# Minibinder mutations against a Chaetothyriales ergosterol biosynthesis protein

The binder covered a largely hydrophobic, helical surface on an ergosterol biosynthesis protein from Chaetothyriales. This surface ran from the target's N-terminus along a helix bearing exposed aromatic side chains, with a helix from near the C-terminus alongside. All structures and binding outcomes described here were computed rather than measured.

Target sequence: MASLLPQSEGYLPLYILFVGVTAIGNAIQCYNTLSYTRRLYPGQPSATTQSSKGSKGSSPEGSSSPATPLSSRTFGTWTLAVGIVRLFAAYHINEAPWFQLQMLTNVVGLVHFGLEAFVYKTCSPSGPWLAPVSVALIGLVWSTAQYSFYVR

Starting minibinder, 66 residues: SYMEELKKKALELLEELKKKAGGNEDLRIFVAAMEIAYYQIEGFDPNPEAAMEIFVKFLEAVKERA

Structure prediction before any mutation:
């Protein structure tokens, strides 16, 4: 197993590999069940506002979620694409195009989840939302801090 | 149970990596990220046992390199 890991110095490539594999695992989840996508995109209680009715132990979690089986698979296919990019970038960490591309997967993630939490209100800035946001923030900050170490 | 054994092994590996890190900031950041990841694996709907097994094998490989 160890000989299959990226052999470059530093631990950032190992992190990128891990979050790439995790993204692929997420894609599998998105195809196998709607429940994960409903938790990640819980939506809002009724827009016309029966919030007290919808908020009080009444509906199953994610019942106001806009997620459908198709939208879950569509999201899974973006997570898969991101995972593939990260998987390859981990083995090409010293090449500027690959390093920048994996950084951009984090930018895309932050933009998407930021818009969904604060503009479109399909995500809550808490709970399951924190996982992809923390992955993207850690990756982007670490990559920015160590860019010149990996890409000369 | 086997899942309990895997959890115990994962936590043991994380502690070993943390001790190995010492002043190595990169490894400390990596271990912290993996500690967060440990708690996410139980939420893997299709097969959390298989996910934890892969996680343990990954940590073993990283420890061997480190």
């Amino acid at each position: 197993m160890a000989s299959l890991l990226p052999q470059s110095e530093g631990y950032l490539p190992l992190y990128i590999l891990f979050v790439g594999v995790t993204a692929i695992g997420n894609a599998i989840q998105c195809y196998n069940t709607l429940s994960y996508t409903r938790r990640l995109y819980p939506g809002q209680p009724s827009a016309t506002t029966q919030s007290s009715k919808g908020s009080k132990g009444s509906s199953p979690e994610g019942s106001s979620s806009p997620a459908t089986p198709l939208s879950s698979r569509t999201f899974g296919t973006w997570t898969l694409a991101v995972g593939i990019v990260r998987l390859f970038a981990a083995y090409h960490i010293n090449e500027a195009p690959w390093f920048q591309l994996q950084m951009l997967t984090n930018v895309v993630g932050l933009v998407h989840f930021g818009l969904e939490a604060f503009v479109y209100k399909t995500c809550s800035p808490s709970g399951p939302w924190l996982a992809p946001v923390s992955v993207a923030l850690i990756g982007l900050v670490w990559s920015t801090a160590q860019y010149s170490f990996y890409v000369r | 149970s086997y899942m309990e054994e895997l959890k115990k092994k994962a936590l043991e590996l994380l502690e070993e990596l943390k001790k190995k890190a010492g002043g190595n900031e990169d490894l400390r950041i990596f271990v912290a990220a993996m500690e967060i990841a440990y708690y996410q694996i139980e939420g893997f709907d299709p097969n959390p046992e298989a996910a934890m097994e892969i996680f343990v094998k990954f940590l073993e490989a990283v420890k061997e390199r480190a």

Each design was made by mutating the template, the best binder up to that point, and was compared with it. The starting minibinder was the first template.

## A to F at position 61

Changing A to F at position 61 gave a far poorer predicted binder. In the binder's third helix, A61 had nestled against target M1, A2 and L5. The phenyl ring kept only L5, and binder F58 and E64 lost their contacts with target L5 and A2, respectively, which suggested crowding.

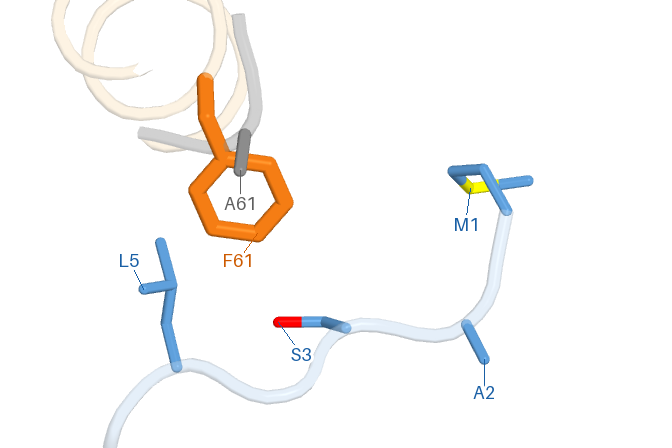
A to F at position 61, with the old side chain gray, the new one orange and target M1, A2, S3 and L5 blue. The close-ups each come from a single predicted structure, whose polar contacts are dashed; the text goes by what most predictions agree on, which may be fewer bonds.

## F to G at position 58

The design with F to G at position 58 underperformed in silico. Binder F58 had bridged target L5, L14 and F18, whereas glycine made no lasting contact. Uncovering this hydrophobic patch was the likely cost, and glycine may also have loosened the helix.

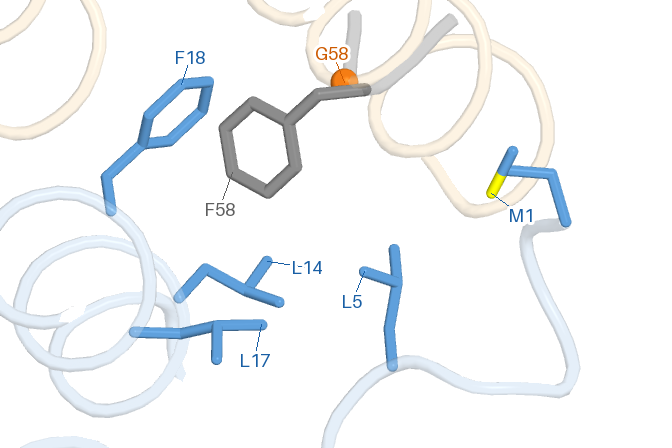
F to G at position 58, near target L5, L14, L17 and F18.

## L to Y at position 27

Mutating L to Y at position 27 produced a poorer predicted binder. Both side chains lay against target Y11, and binder D26 even gained hydrogen bonds to target W142 and the Y11 backbone. These contacts did not explain the decline.

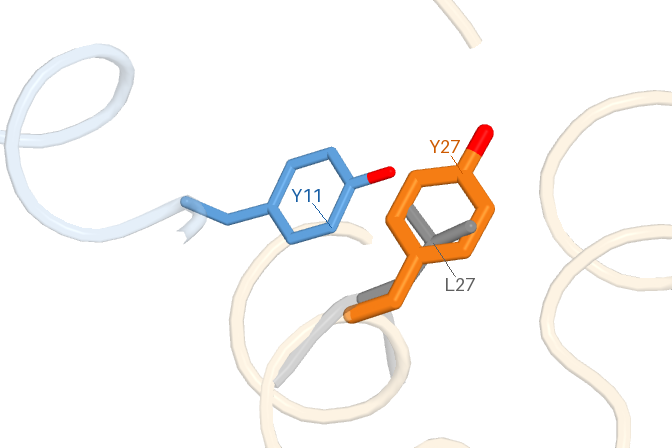
L to Y at position 27, beside target Y11.

## A to L at position 61

With A to L at position 61, predicted binding was about the same, and the template stayed. Leucine reached target M1 and A2 but not L5. Neighboring binder residues kept their contacts, so this flexible side chain apparently found room.

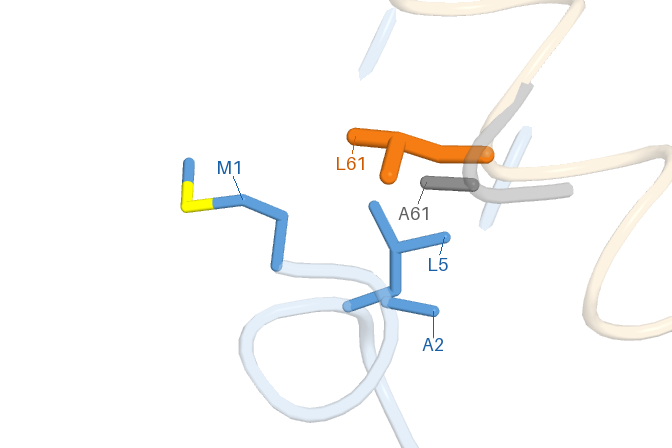
A to L at position 61, with target M1, A2 and L5.

## F to M at position 44

F to M at position 44 roughly matched the template in silico and was not kept. At the end of the binder's second helix, F44 had rested on target G25 and Q29, while methionine only grazed N26 and Q29. A new hydrogen bond from binder Q40 to target S134 may have offset the lost packing.

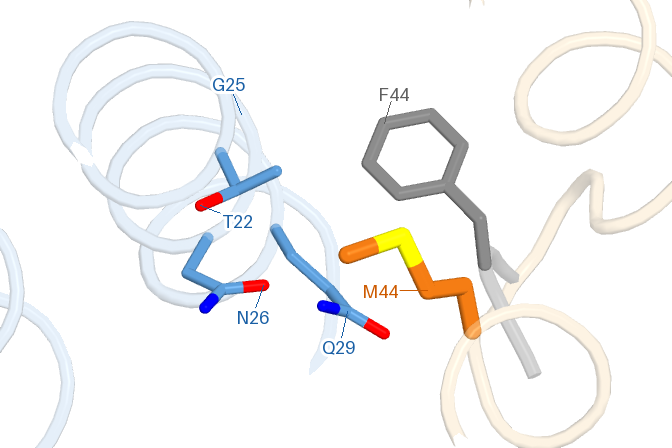
F to M at position 44, near target G25, N26 and Q29.

## R to S at position 65

A poorer predicted binder resulted from R to S at position 65. Arginine had hydrogen-bonded to the backbone of target S8, but serine merely brushed target L5. It was probably too short to reach the backbone of that loop.

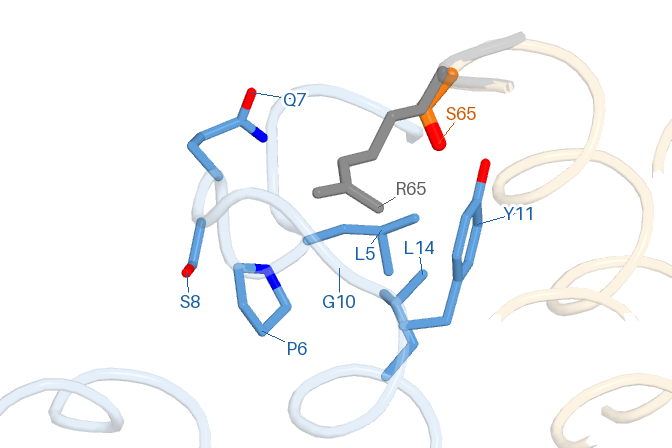
R to S at position 65, beside the target loop containing P6, S8 and G10.

## A to I at position 61

The A to I mutation at position 61 underperformed in silico. Isoleucine kept target A2 and L5 but lost M1. As with phenylalanine, binder F58 parted from target L5 and E64 from A2, and here binder R65 also lost its hydrogen bond. Since leucine had been tolerated, branching close to the backbone seemed a likelier cause than size alone.

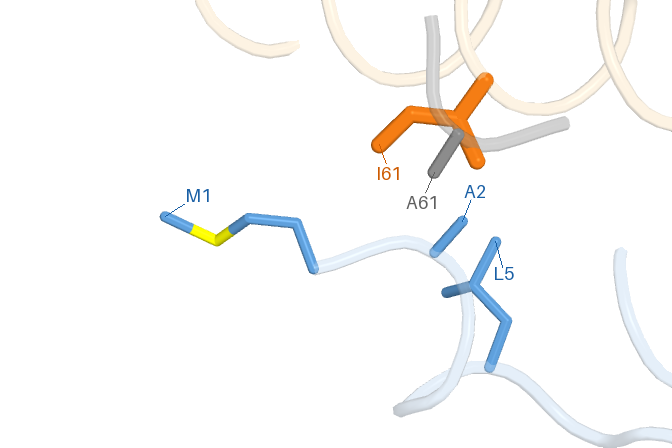
A to I at position 61, with target M1, A2 and L5.

## N to I at position 24, F to W at 30, A to I at 66

Combining N to I at position 24, F to W at 30 and A to I at 66 made a far poorer predicted binder. W30 retained target L14 and Y15 but traded Y11 for W142, while the contacts of positions 24 and 66 were unchanged. Binder F58, A61 and R65 each lost a contact. The larger ring may have displaced the third helix, but no mutation was tested alone.

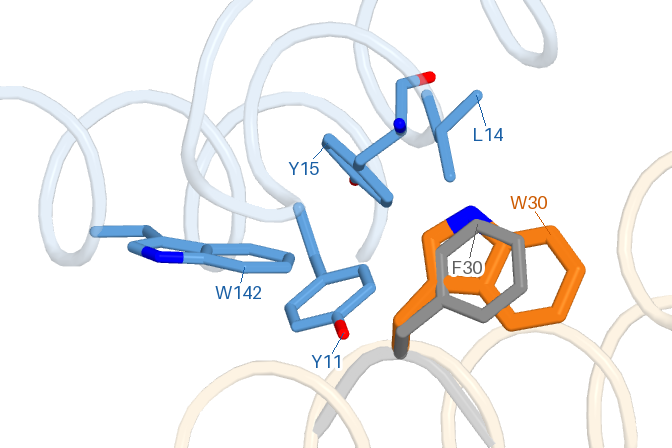
F to W at position 30, among target Y11, L14, Y15 and W142.

## I to F at position 54

Changing I to F at position 54 gave a better predicted binder, which became the template. Isoleucine had made no consistent contact, whereas phenylalanine reached target M1, F18 and V21. Binder M34 also picked up target Y15. The longer, flat side chain appeared to cover hydrophobic surface beyond isoleucine's reach.

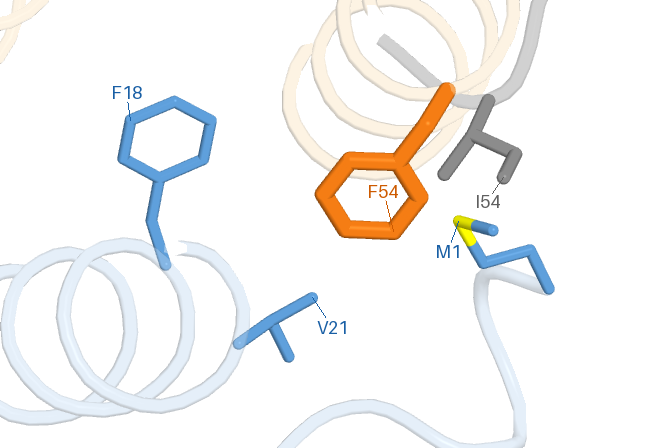
I to F at position 54, with target M1, F18 and V21.

## A to F at position 61, alongside F54

On this template, A to F at position 61 underperformed heavily in silico. Of alanine's target partners M1, A2 and L5, the ring kept only M1, and binder F58 again lost target L5. A rigid ring seemed to fit this corner poorly in either background.

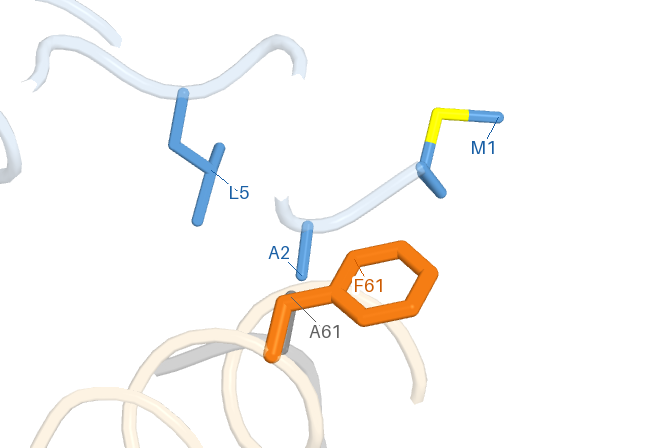
A to F at position 61, beside target M1, A2 and L5.

## D to S at position 26

The design with D to S at position 26 far outperformed the template in silico and replaced it. Aspartate had touched target Y11 and hydrogen-bonded to Q146, whereas serine bonded to the Y11 backbone. Farther away, binder I36 gained target I138, and binder F44 gained target G127 and P128.

Aspartate had made a Y11 backbone bond in earlier designs without improving them, so that bond alone was an unlikely explanation. A small, neutral residue may have been easier to bury, letting the second helix settle against the target.

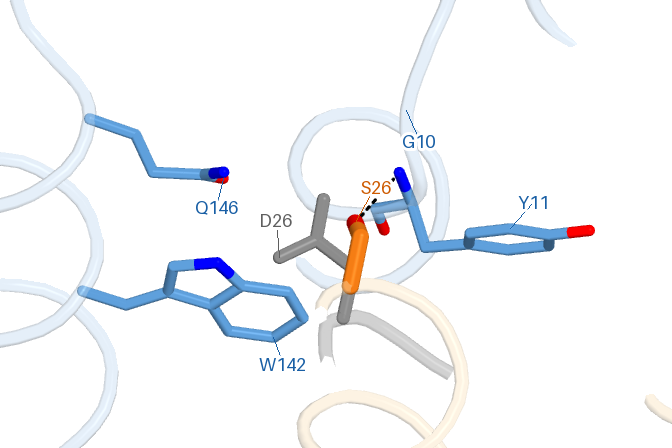
D to S at position 26, with target G10, Y11, W142 and Q146.

## F to Y at position 44

Mutating F to Y at position 44 yielded a poorer predicted binder. In this template, F44 lay on target G127 and P128, with its backbone hydrogen-bonded to target R39. Tyrosine instead met target G25 and Q29 and bonded to the G25 backbone. Binder D45 gained polar partners, including a salt bridge to target R39, but binder I36, P46 and F54 lost some packing. The hydroxyl may have favored a less snug pose.

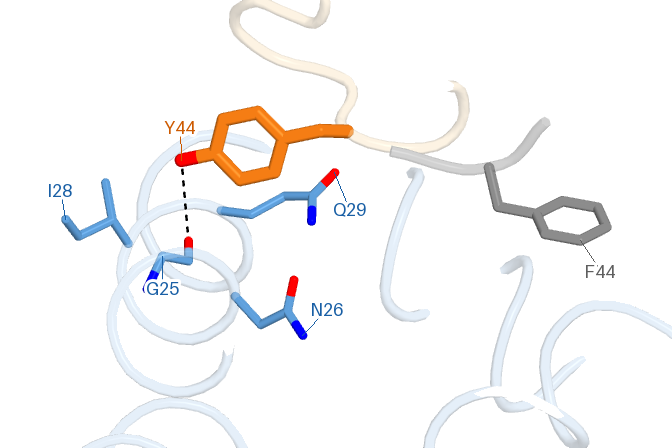
F to Y at position 44 near target G25 and Q29, with the old binder laid onto the new pose.

## L to V at position 27, A to M at 33, I to G at 36

Together, L to V at position 27, A to M at 33 and I to G at 36 underperformed in silico. V27 still touched target Y11, and M33 extended beyond target Y15 to V135 and I138. However, G36 gave up isoleucine's contact with I138, and binder S26 lost its hydrogen bond. The added packing apparently did not cover these losses, though individual effects were unresolved.

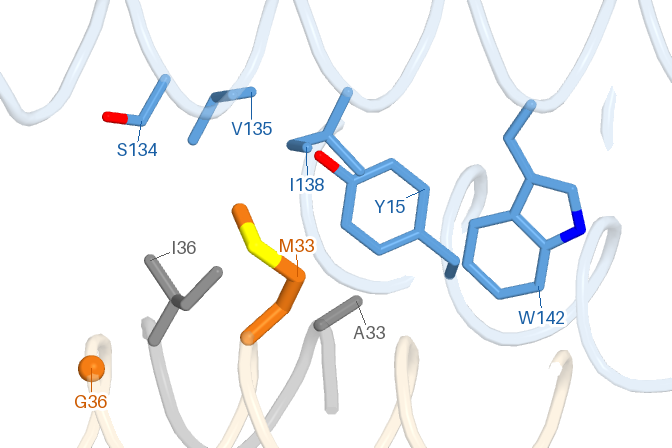
A to M at position 33 and I to G at 36, with target Y15, V135 and I138.

## F to T at position 44, F to L at 54, F to Y at 58

A far poorer predicted binder came from F to T at position 44, F to L at 54 and F to Y at 58. T44 only skimmed target Q29, and L54 lost the ring's hold on target M1, F18, V21 and T22. Y58 kept target L5 and F18 but exchanged packing on L14 and L17 for a hydrogen bond to the L14 backbone. The combined loss of hydrophobic coverage was a plausible cause.

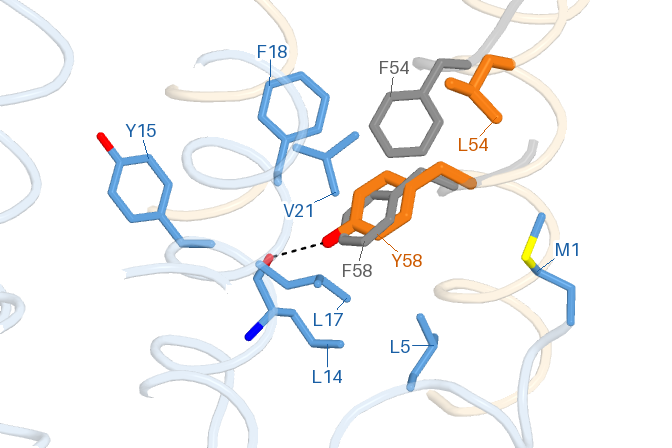
F to Y at position 58 and F to L at 54, near target L5, L14, F18 and V21.

## Q to L at position 40

Q to L at position 40 underperformed by a wide margin in silico. Both residues touched target A131, so the local contact offered no explanation. Binder F44 moved from target G127 and P128 to Q29, and binder P46 lost target Y36, suggesting an unfavorable shift at this end of the interface.

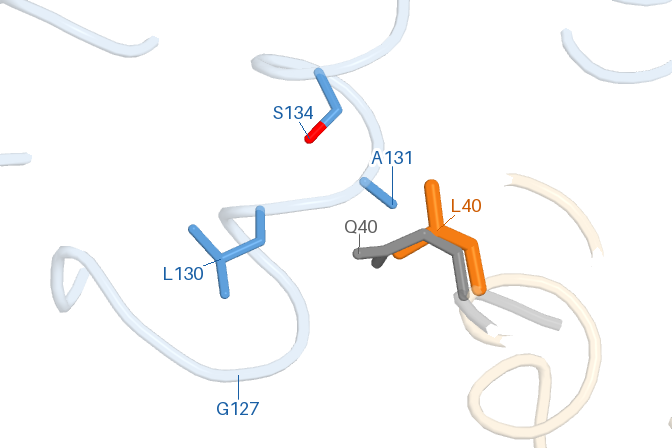
Q to L at position 40, with target G127, L130, A131 and S134.

## A to I at position 33, M to V at 34, F to Y at 55

The design carrying A to I at position 33, M to V at 34 and F to Y at 55 was a far poorer predicted binder. I33 added target I138, V34 kept target F18 but lost Y15, and Y55 stayed on F18. Binder S26 and F30 both lost target Y11, and binder I36 lost I138. Adjacent beta-branched residues may have unseated the second helix, but the tyrosine could also have contributed.

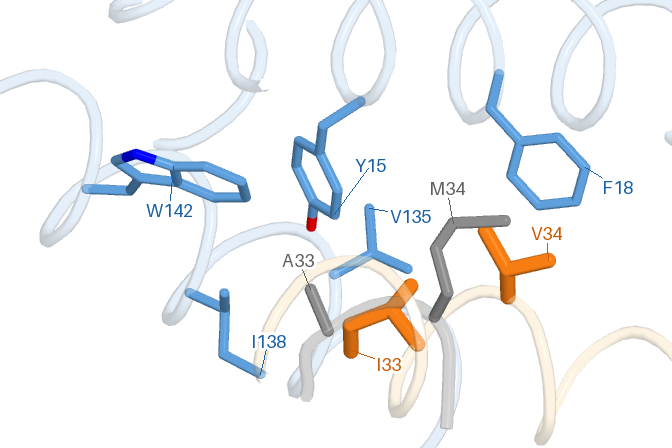
A to I at position 33 and M to V at 34, near target Y15, F18 and I138.

## Q to L at position 40, D to A at 45, A to Y at 51

Combining Q to L at position 40, D to A at 45 and A to Y at 51 made a better predicted binder, and all three entered the template. A51 had made no stable contact, but tyrosine lay against target T22, G25 and N26, hydrogen-bonding to the backbone of the latter two and to the N26 side chain. L40 touched target S134 as well as A131, position 45 remained peripheral, and binder I41 gained target F18.

Tyrosine suited this partly polar patch by offering both a ring and a hydroxyl. Since L40 alone had fared badly, the gain presumably required one or both of its companions, but Y51 was never isolated.

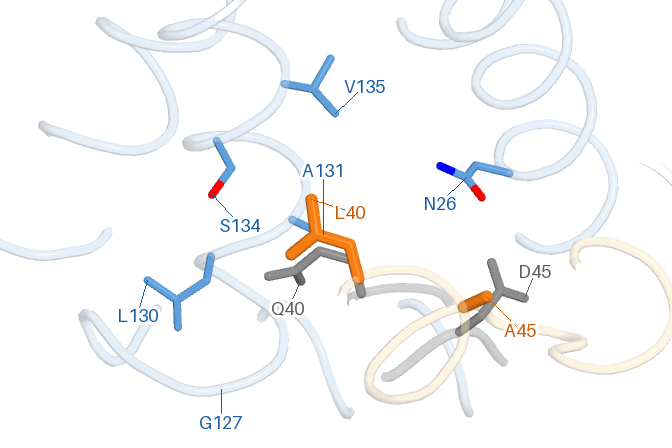
Q to L at position 40 and D to A at 45, with target N26, A131 and S134.

## I to E at position 29

Predicted binding hardly changed with I to E at position 29, which was not carried forward. Glutamate preserved isoleucine's packing against target W142 and added a hydrogen bond to it. The cost of partly burying a charge may have cancelled that gain.

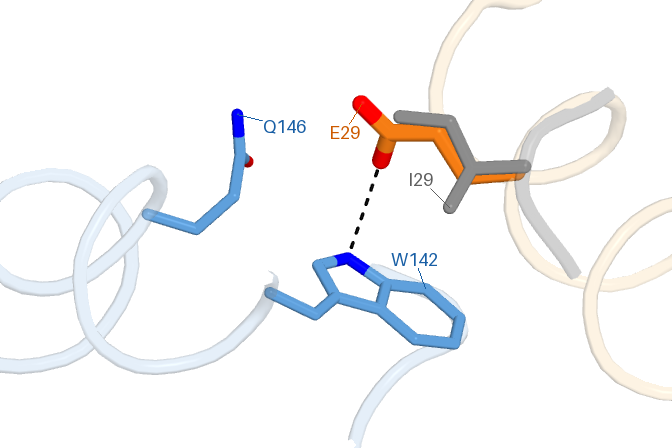
I to E at position 29, beside target W142 and Q146.

## A to G at position 37

A to G at position 37 came out about level in silico, leaving the template unchanged. Alanine had only glanced off target F18, and glycine made no steady contact, so there was probably little to lose. Binder P46 also parted from target N26 without evident cost.

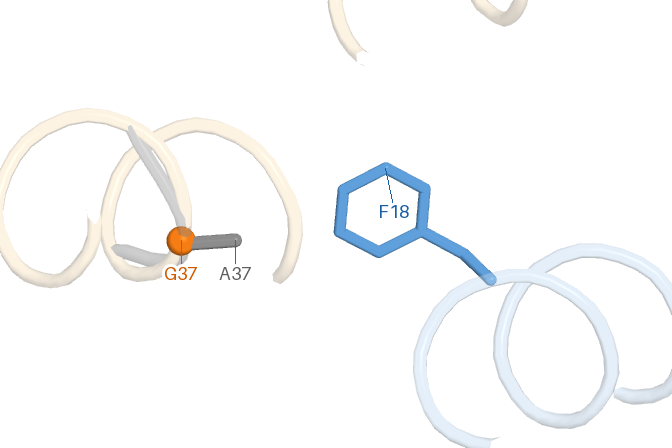
A to G at position 37, near target F18.

## The best design and what the predictions favored

The best design carried D to S at position 26, Q to L at 40, D to A at 45, A to Y at 51 and I to F at 54. It was a far better predicted binder than the start, with a confidently modelled interface.

Final sequence: SYMEELKKKALELLEELKKKAGGNESLRIFVAAMEIAYYLIEGFAPNPEAYMEFFVKFLEAVKERA

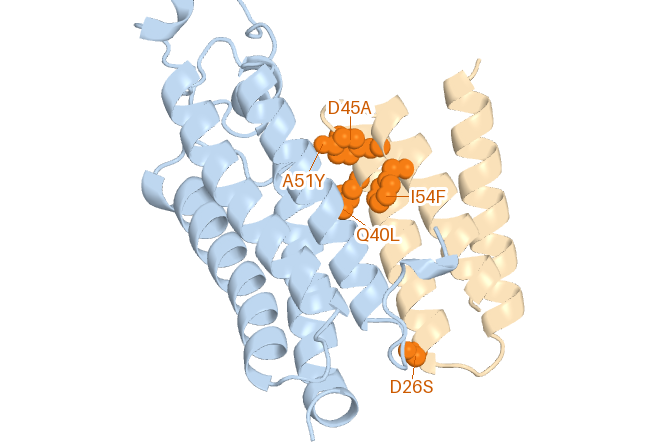
The whole final complex, with the target pale blue, the binder pale orange and side chains that differ from the start as orange spheres.

The predictions favored an aromatic core, with binder F30 on target Y11, L14, Y15 and W142, and binder F54 and F58 around target F18. Single mutations supported phenylalanine at 54 and 58. At the target's N-terminal loop, they favored a small, neutral S26 and a long R65, both bonding to backbone. At the other end, the best model placed binder F44 on target G127 and P128, and Y51 on target T22, G25 and N26, although Y51 was supported only together with L40 and A45.

Glutamate at binder position 29, glycine at 37, methionine at 44 and leucine at 61 were tolerated where tested. The predictions argued against phenylalanine or isoleucine in place of the small A61, tyrosine at 27 or 44, leucine at 40 on its own, and removing several interface rings at once.